# Side-chain swaps in a nanobody against an Achromobacter cupin

Our target is the Cupin 2 conserved barrel domain-containing protein from Achromobacter.

Target sequence: MALKHAAFLDVIDLRTLHCEHGEAVSVSLMKTAHMQLLQLVLPAGRGLPQHAVAGEITIHCLTGEVEVTSPAGIHQLRENQLMALAAHEPHALQGVRDATVLVTVLHAA

Starting nanobody, numbered sequentially along the chain: QVQLQESGGGSVQAGGSLKLSCAASGRIFIILFMGWFRQAPGQDREFVATIFDNGYTYYADSVKGRFTISRDNAKNTGYLQMNSLKPEDTAVYYCAAIVRLPDNSNRAKQYWGQGTQVTVSS

Co-folded model of the target and the binder:
Amino acid sequence: MALKHAAFLDVIDLRTLHCEHGEAVSVSLMKTAHMQLLQLVLPAGRGLPQHAVAGEITIHCLTGEVEVTSPAGIHQLRENQLMALAAHEPHALQGVRDATVLVTVLHAA
Amino acid sequence: QVQLQESGGGSVQAGGSLKLSCAASGRIFIILFMGWFRQAPGQDREFVATIFDNGYTYYADSVKGRFTISRDNAKNTGYLQMNSLKPEDTAVYYCAAIVRLPDNSNRAKQYWGQGTQVTVSS
Repeated sequence: MALKHAAFLDVIDLRTLHCEHGEAVSVSLMKTAHMQLLQLVLPAGRGLPQHAVAGEITIHCLTGEVEVTSPAGIHQLRENQLMALAAHEPHALQGVRDATVLVTVLHAA
Repeated sequence: QVQLQESGGGSVQAGGSLKLSCAASGRIFIILFMGWFRQAPGQDREFVATIFDNGYTYYADSVKGRFTISRDNAKNTGYLQMNSLKPEDTAVYYCAAIVRLPDNSNRAKQYWGQGTQVTVSS
């Protein structure tokens, strides 16, 4: 069952994890014409495939610890730390410890 | 301990070509990114190109269409083919790699080569 996207003015509780088959999973929380919010679940040692995004993004570590790598450097994000990446910045994201992350994507109209 | 050894730098006339190599040695679990940066006198170091462990490539706008990055995972070696060179490409070129070591840290480490001079004369 796909998660229904939040609408404008909906309150999103980032402490709530979404489960499929008994496991917490990454989900798209909200998608608009110019913005997408993603809640990522990254177990220790697990990550997303490296990629680049056409829009500017923020990566906000909600719990645990993640590592953001790019060709230019390595950055650690601990609980309640965030960073932004320029459009098309290549990156990889991996859990150092079991983590949850909020990603915001901004698109040009 | 990981070390990056660069080779292939030198002097060339404008319009010419050079191929840089960067060999990584040491205990490596995976090289996430292997790539090149350059620094001309009086300027900040700038990104040139990178290649991911899965073969995806990314280039600075200033070199797109002229430079090609590749890697040989069996040799832990990256290559930068530089074609249609311009005087503006004159710089010290540094190999950089972001690797994971065969440990349980789940952390990457960054390594740099010593740099190799590329000189493009008009």

Every complex here is a computed model, and every binding outcome is a prediction rather than a measurement.

## Phe33 to Leu, Asn54 to Ser, Ala108 to Tyr

We begin with three swaps in the binder, one per CDR, and predicted binding is much weaker. In the parent, our best design so far, Phe33 rests against target Thr69, Ser70, Pro71, His91 and Ala92. Asn54 grazes target Gln50, while Ala108 touches target Ile74 and hydrogen-bonds through its backbone to target Glu67. The new design cannot be placed reliably, and we cannot single out a responsible swap.

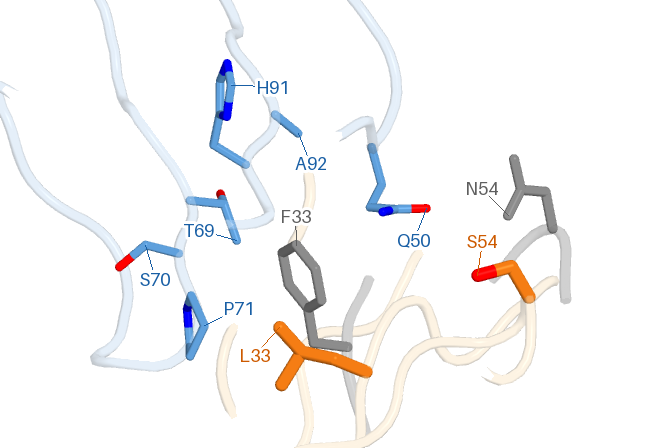
Phe33 to Leu and Asn54 to Ser near target Gln50, Pro71 and His91, with old side chains gray, new ones orange and target residues blue. Each close-up shows one of several predicted models, with close polar atoms joined by dashes; the text goes by what most predictions agree on, which may be fewer bonds.

## Phe33 to Leu, Arg107 to Gln, Ala108 to Glu

This design is also predicted to bind far more weakly. In CDR3, the parent's Arg107 forms a salt bridge with target Glu65. Glutamine removes that positive charge, and Glu108 adds a negative one near target Glu67. Both look unfavorable, but with no dependable pose and the Phe33 ring gone too, the cause stays open.

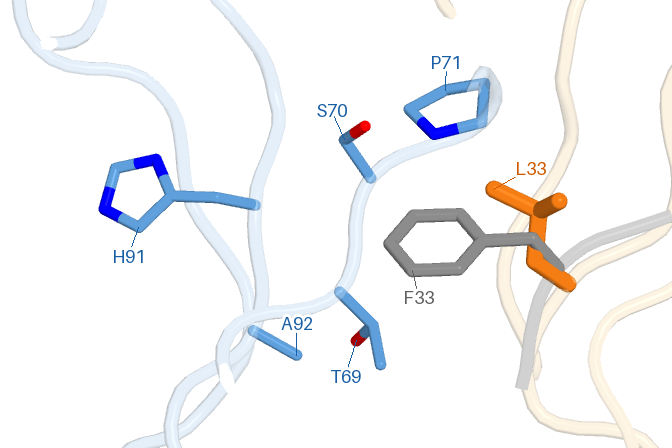
Phe33 to Leu, laid onto the parent's pose, beside target Thr69, Ser70, Pro71, His91 and Ala92.

## Tyr58 to Asn

With this one CDR2 swap, predicted affinity is much lower. Tyr58 lies against target Pro90 and hydrogen-bonds to the backbone of target His88. The asparagine design finds no convincing pose, plausibly because a small polar amide is a poor partner for proline's nonpolar ring.

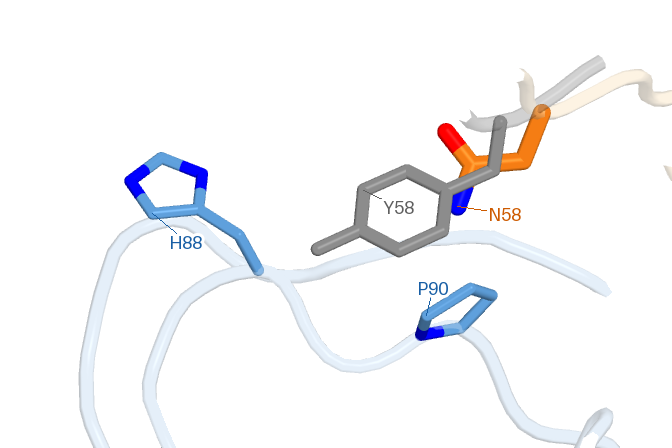
Tyr58 to Asn beside target His88 and Pro90.

## Phe33 to Tyr, Phe52 to Ile, Ala108 to Met

Together, these swaps are predicted to diminish binding sharply. The parent's Phe52, in CDR2, leans on target Gln50 and Pro90, and isoleucine takes away its flat aromatic face. Meanwhile, position 33 gains a hydroxyl and position 108 grows much longer. The model gives no trustworthy arrangement to help us separate these effects.

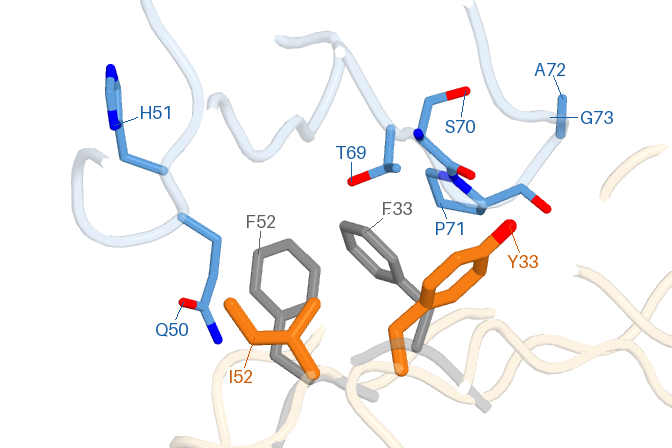
Phe33 to Tyr and Phe52 to Ile, laid onto the parent's pose, near target Gln50, His51, Thr69 and Pro71.

## Asn106 to Arg, Ala108 to Val, Lys109 to Tyr

Now all the swaps fall in CDR3, and predicted binding is far weaker. Asn106 sits against target Gly45 and hydrogen-bonds to the backbone of target Val96, while Lys109 only brushes target Ile74. A long arginine or a branched valine might crowd this stretch, but that is a guess, since the design's position is unresolved.

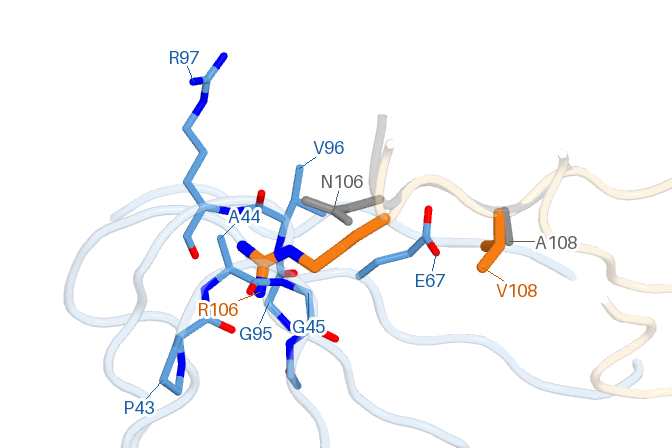
Asn106 to Arg and Ala108 to Val, laid onto the parent's pose, near target Gly45, Glu67, Val96 and Arg97.

## Arg107 to Ile

Here predicted affinity is far lower. Besides its salt bridge to target Glu65, Arg107 hydrogen-bonds to target Gln76 and lies along target Val96. Isoleucine offers only nonpolar contact, and no reliable pose emerges. Arginine's polar interactions apparently outweigh any cost of sitting near the like charge of target Arg97.

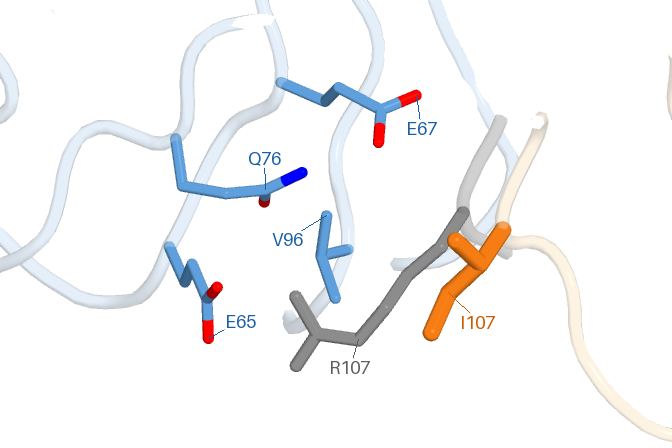
Arg107 to Ile, laid onto the parent's pose, among target Glu65, Glu67, Gln76 and Val96.

## Phe33 to Tyr

Taken alone, this swap leaves predicted binding essentially unchanged. Tyrosine keeps target Thr69, Ser70 and Pro71, reaches Gln50, and hydrogen-bonds to both the backbone and side chain of Thr69. However, it lets go of target His91 and Ala92. Binder Phe37 also loses target Pro71, and binder Ile98 loses target Thr69. Gains and losses seem to cancel, so we keep Phe33. This also suggests that the earlier design containing Tyr33 suffered from its other swaps.

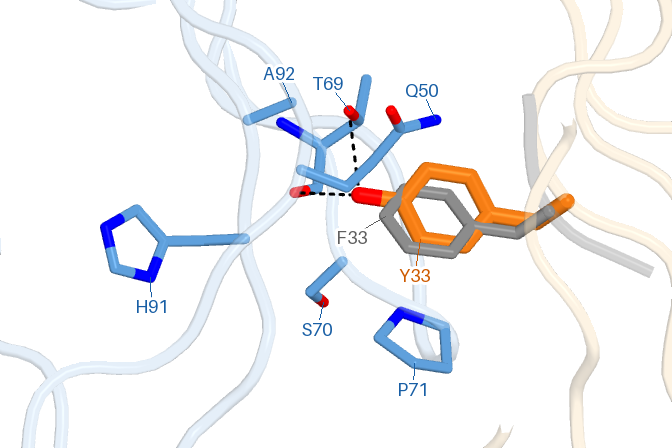
Phe33 to Tyr among target Gln50, Thr69, Ser70, Pro71, His91 and Ala92.

## Lys109 to Arg

Predicted affinity holds about steady. Both side chains are long and positive, and both only skim target Ile74. The interface hardly changes, and the parent stays.

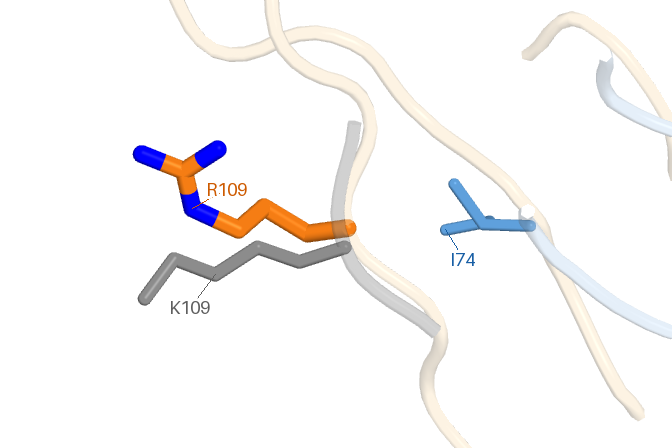
Lys109 to Arg next to target Ile74.

## Asn54 to Phe

This design is predicted to bind more weakly. Asn54 has only a glancing contact with target Gln50, yet with phenylalanine the pose becomes uncertain. So light a contact does not explain the loss, though a bulky nonpolar ring may suit this polar spot poorly.

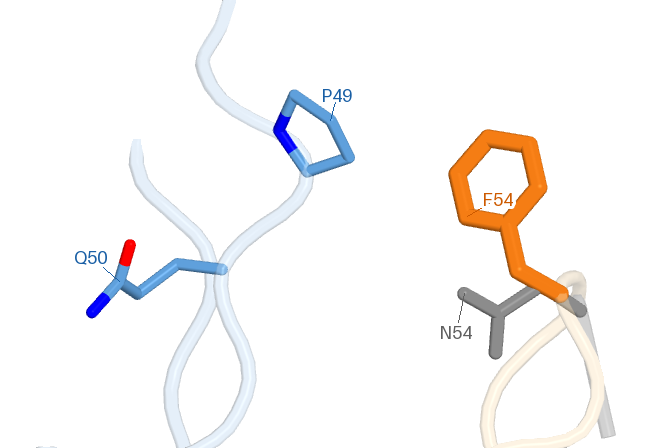
Asn54 to Phe beside target Pro49 and Gln50.

## Arg107 to Glu

Reversing this charge is predicted to diminish binding greatly. In place of a salt bridge, we would have a carboxylate facing target Glu65, with Glu67 nearby, and the model offers no credible pose. Since uncharged isoleucine also fares badly, losing arginine's interactions is probably damaging enough, even before repulsion.

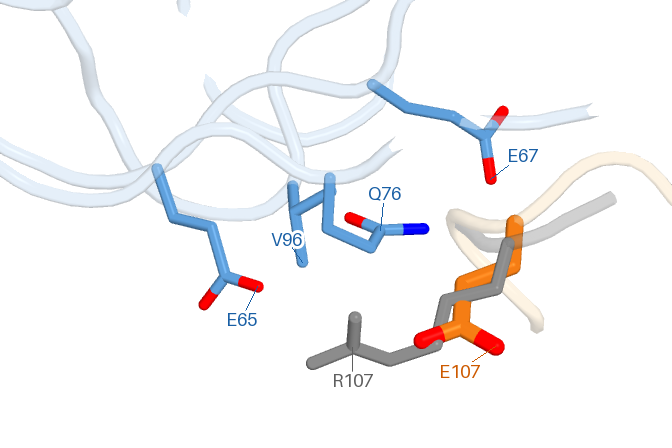
Arg107 to Glu among target Glu65, Glu67, Gln76 and Val96.

## Ala108 to Glu

On its own, this swap makes predicted binding much weaker. Alanine's methyl group sits against target Ile74, with the binder's backbone close enough to bond to target Glu67. Glutamate would bring both bulk and a like charge into that space. Either could explain why the design has no well-defined placement.

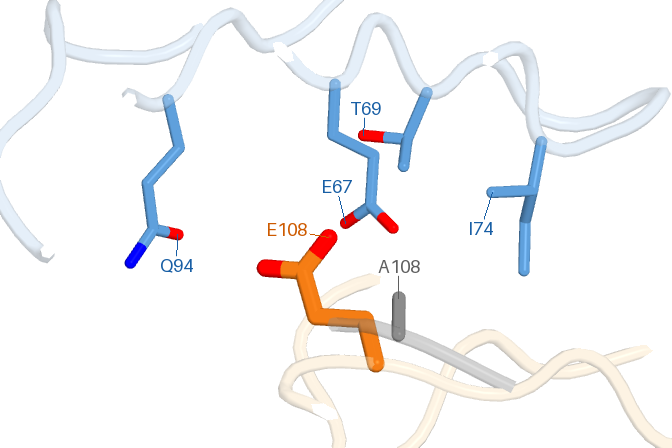
Ala108 to Glu, laid onto the parent's pose, near target Glu67, Thr69, Ile74 and Gln94.

## Tyr56 to Leu

We see no real change in predicted affinity. Neither tyrosine nor leucine makes lasting contact with the target from this CDR2 position, so there seems little to gain or lose. Tyr56 stays.

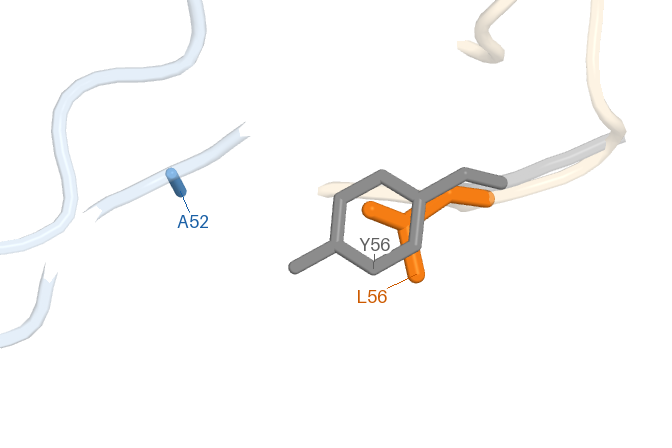
Tyr56 to Leu near target Ala52.

## Ala108 to Ser

This swap is predicted to boost binding. Serine keeps the backbone hydrogen bond to target Glu67 and the contact with target Ile74, and its hydroxyl adds a hydrogen bond to Glu67. Elsewhere, binder Phe37 and Gln110 lose their contacts with target Ala72. The likely lesson is that serine is small enough to fit, and donates a hydrogen bond where glutamate would repel. We carry Ser108 forward in the new parent.

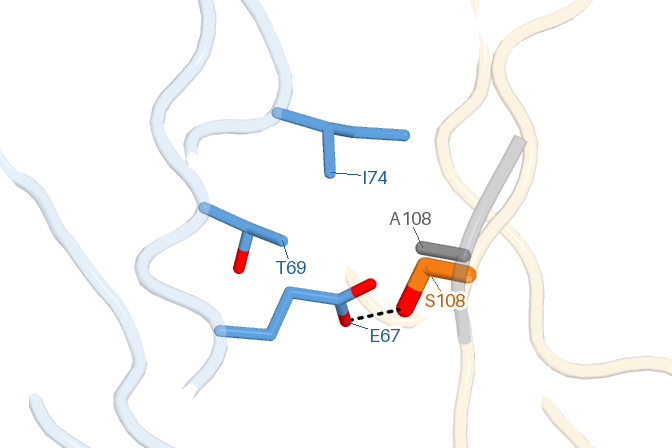
Ala108 to Ser beside target Glu67, Thr69 and Ile74.

## Ser108 to Arg

Against the new parent, predicted affinity is much lower. Arginine might seem a natural partner for target Glu67, but it gives up serine's compact hydroxyl, and the design cannot be positioned with confidence. Large side chains of either charge have now fared badly here, which points to limited room.

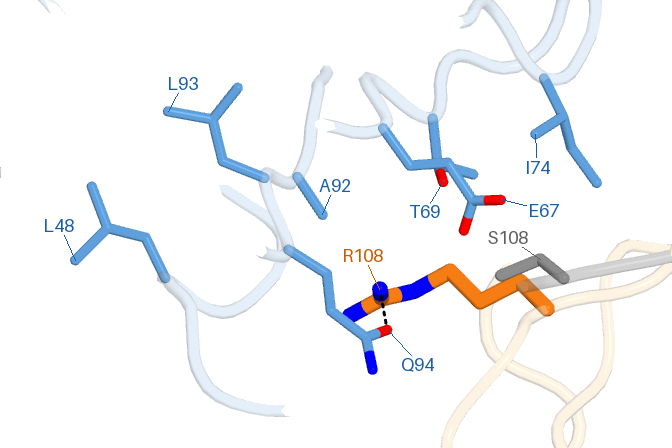
Ser108 to Arg among target Leu48, Glu67, Thr69, Ile74 and Gln94.

## Lys109 to Pro

With proline, the design is predicted to bind far more weakly, and its pose is unclear. Lysine's faint contact with target Ile74 hardly accounts for that, and arginine was tolerated. More likely, proline, which restricts the backbone and lacks an amide hydrogen, distorts the loop holding binder Arg107 and Ser108.

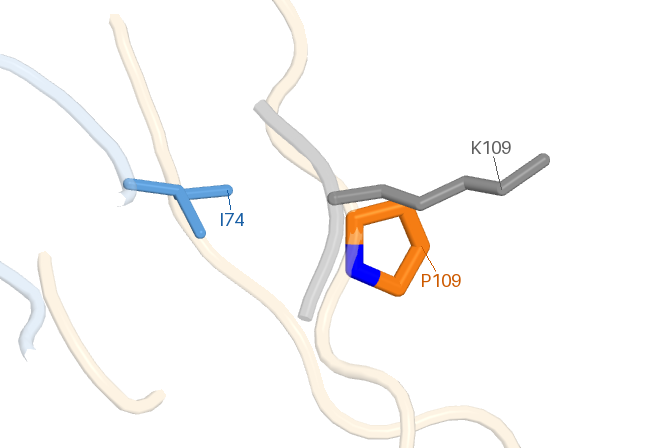
Lys109 to Pro, laid onto the parent's pose, next to target Ile74.

## Phe33 to Trp, Phe52 to Trp, Tyr58 to Val

With these swaps added to Ser108, predicted binding is stronger. Trp33 covers less of the target than phenylalanine did, keeping Pro71 and adding a hydrogen bond to the Ser70 backbone. Trp52 retains target Gln50 and Pro90, gives up His51, and spreads onto Thr69, Ser70, Pro71 and His91, much of the surface Phe33 used to cover. Val58 keeps the contact with target Pro90.

The binder's neighboring residues adjust too. Asn54 now hydrogen-bonds to target Gln50, Tyr56 settles against target Gln50 and Pro90, and Thr50 loses target Pro71. We cannot credit any one swap, but comparing valine with the earlier asparagine suggests that nonpolar character matters more at position 58 than an aromatic ring. All three swaps are kept.

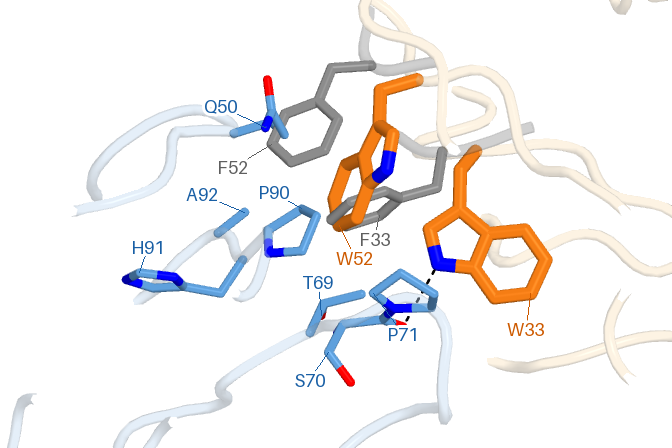
Phe33 to Trp and Phe52 to Trp near target Gln50, Thr69, Ser70, Pro71, Pro90 and His91.

## What the predictions favor

That last design, with Trp33, Trp52, Val58 and Ser108, is the best overall. It is predicted to bind much more tightly than the starting nanobody, although its modeled interface is only moderately certain.

Final sequence: QVQLQESGGGSVQAGGSLKLSCAASGRIFIILWMGWFRQAPGQDREFVATIWDNGYTVYADSVKGRFTISRDNAKNTGYLQMNSLKPEDTAVYYCAAIVRLPDNSNRSKQYWGQGTQVTVSS

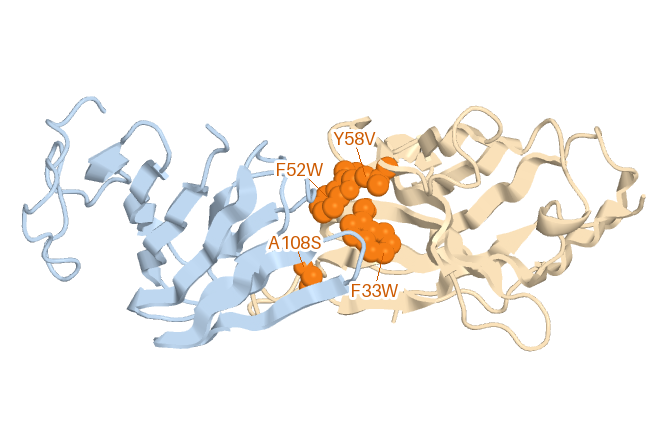
The whole final complex, with the target pale blue, the binder pale orange and side chains that differ from the start as orange spheres.

So what does this target want? Around its Gln50, Pro71 and Pro90, the predictions favor large aromatics at binder positions 33 and 52, together with a nonpolar contact from position 58. They prefer Asn54 to phenylalanine, and in the final model that asparagine bonds to target Gln50.

Along the target strands carrying Glu65 and Glu67, they favor Arg107 for its salt bridge and a small hydrogen-bond donor, serine, at position 108. Binder Phe47, Ile98, Arg100 and Asn106 also contact the target, though none was tested alone.

The predictions argue against removing Arg107, putting a large side chain at 108 or asparagine at 58, and placing proline at 109, beside the CDR3 residues that grip the target's glutamates.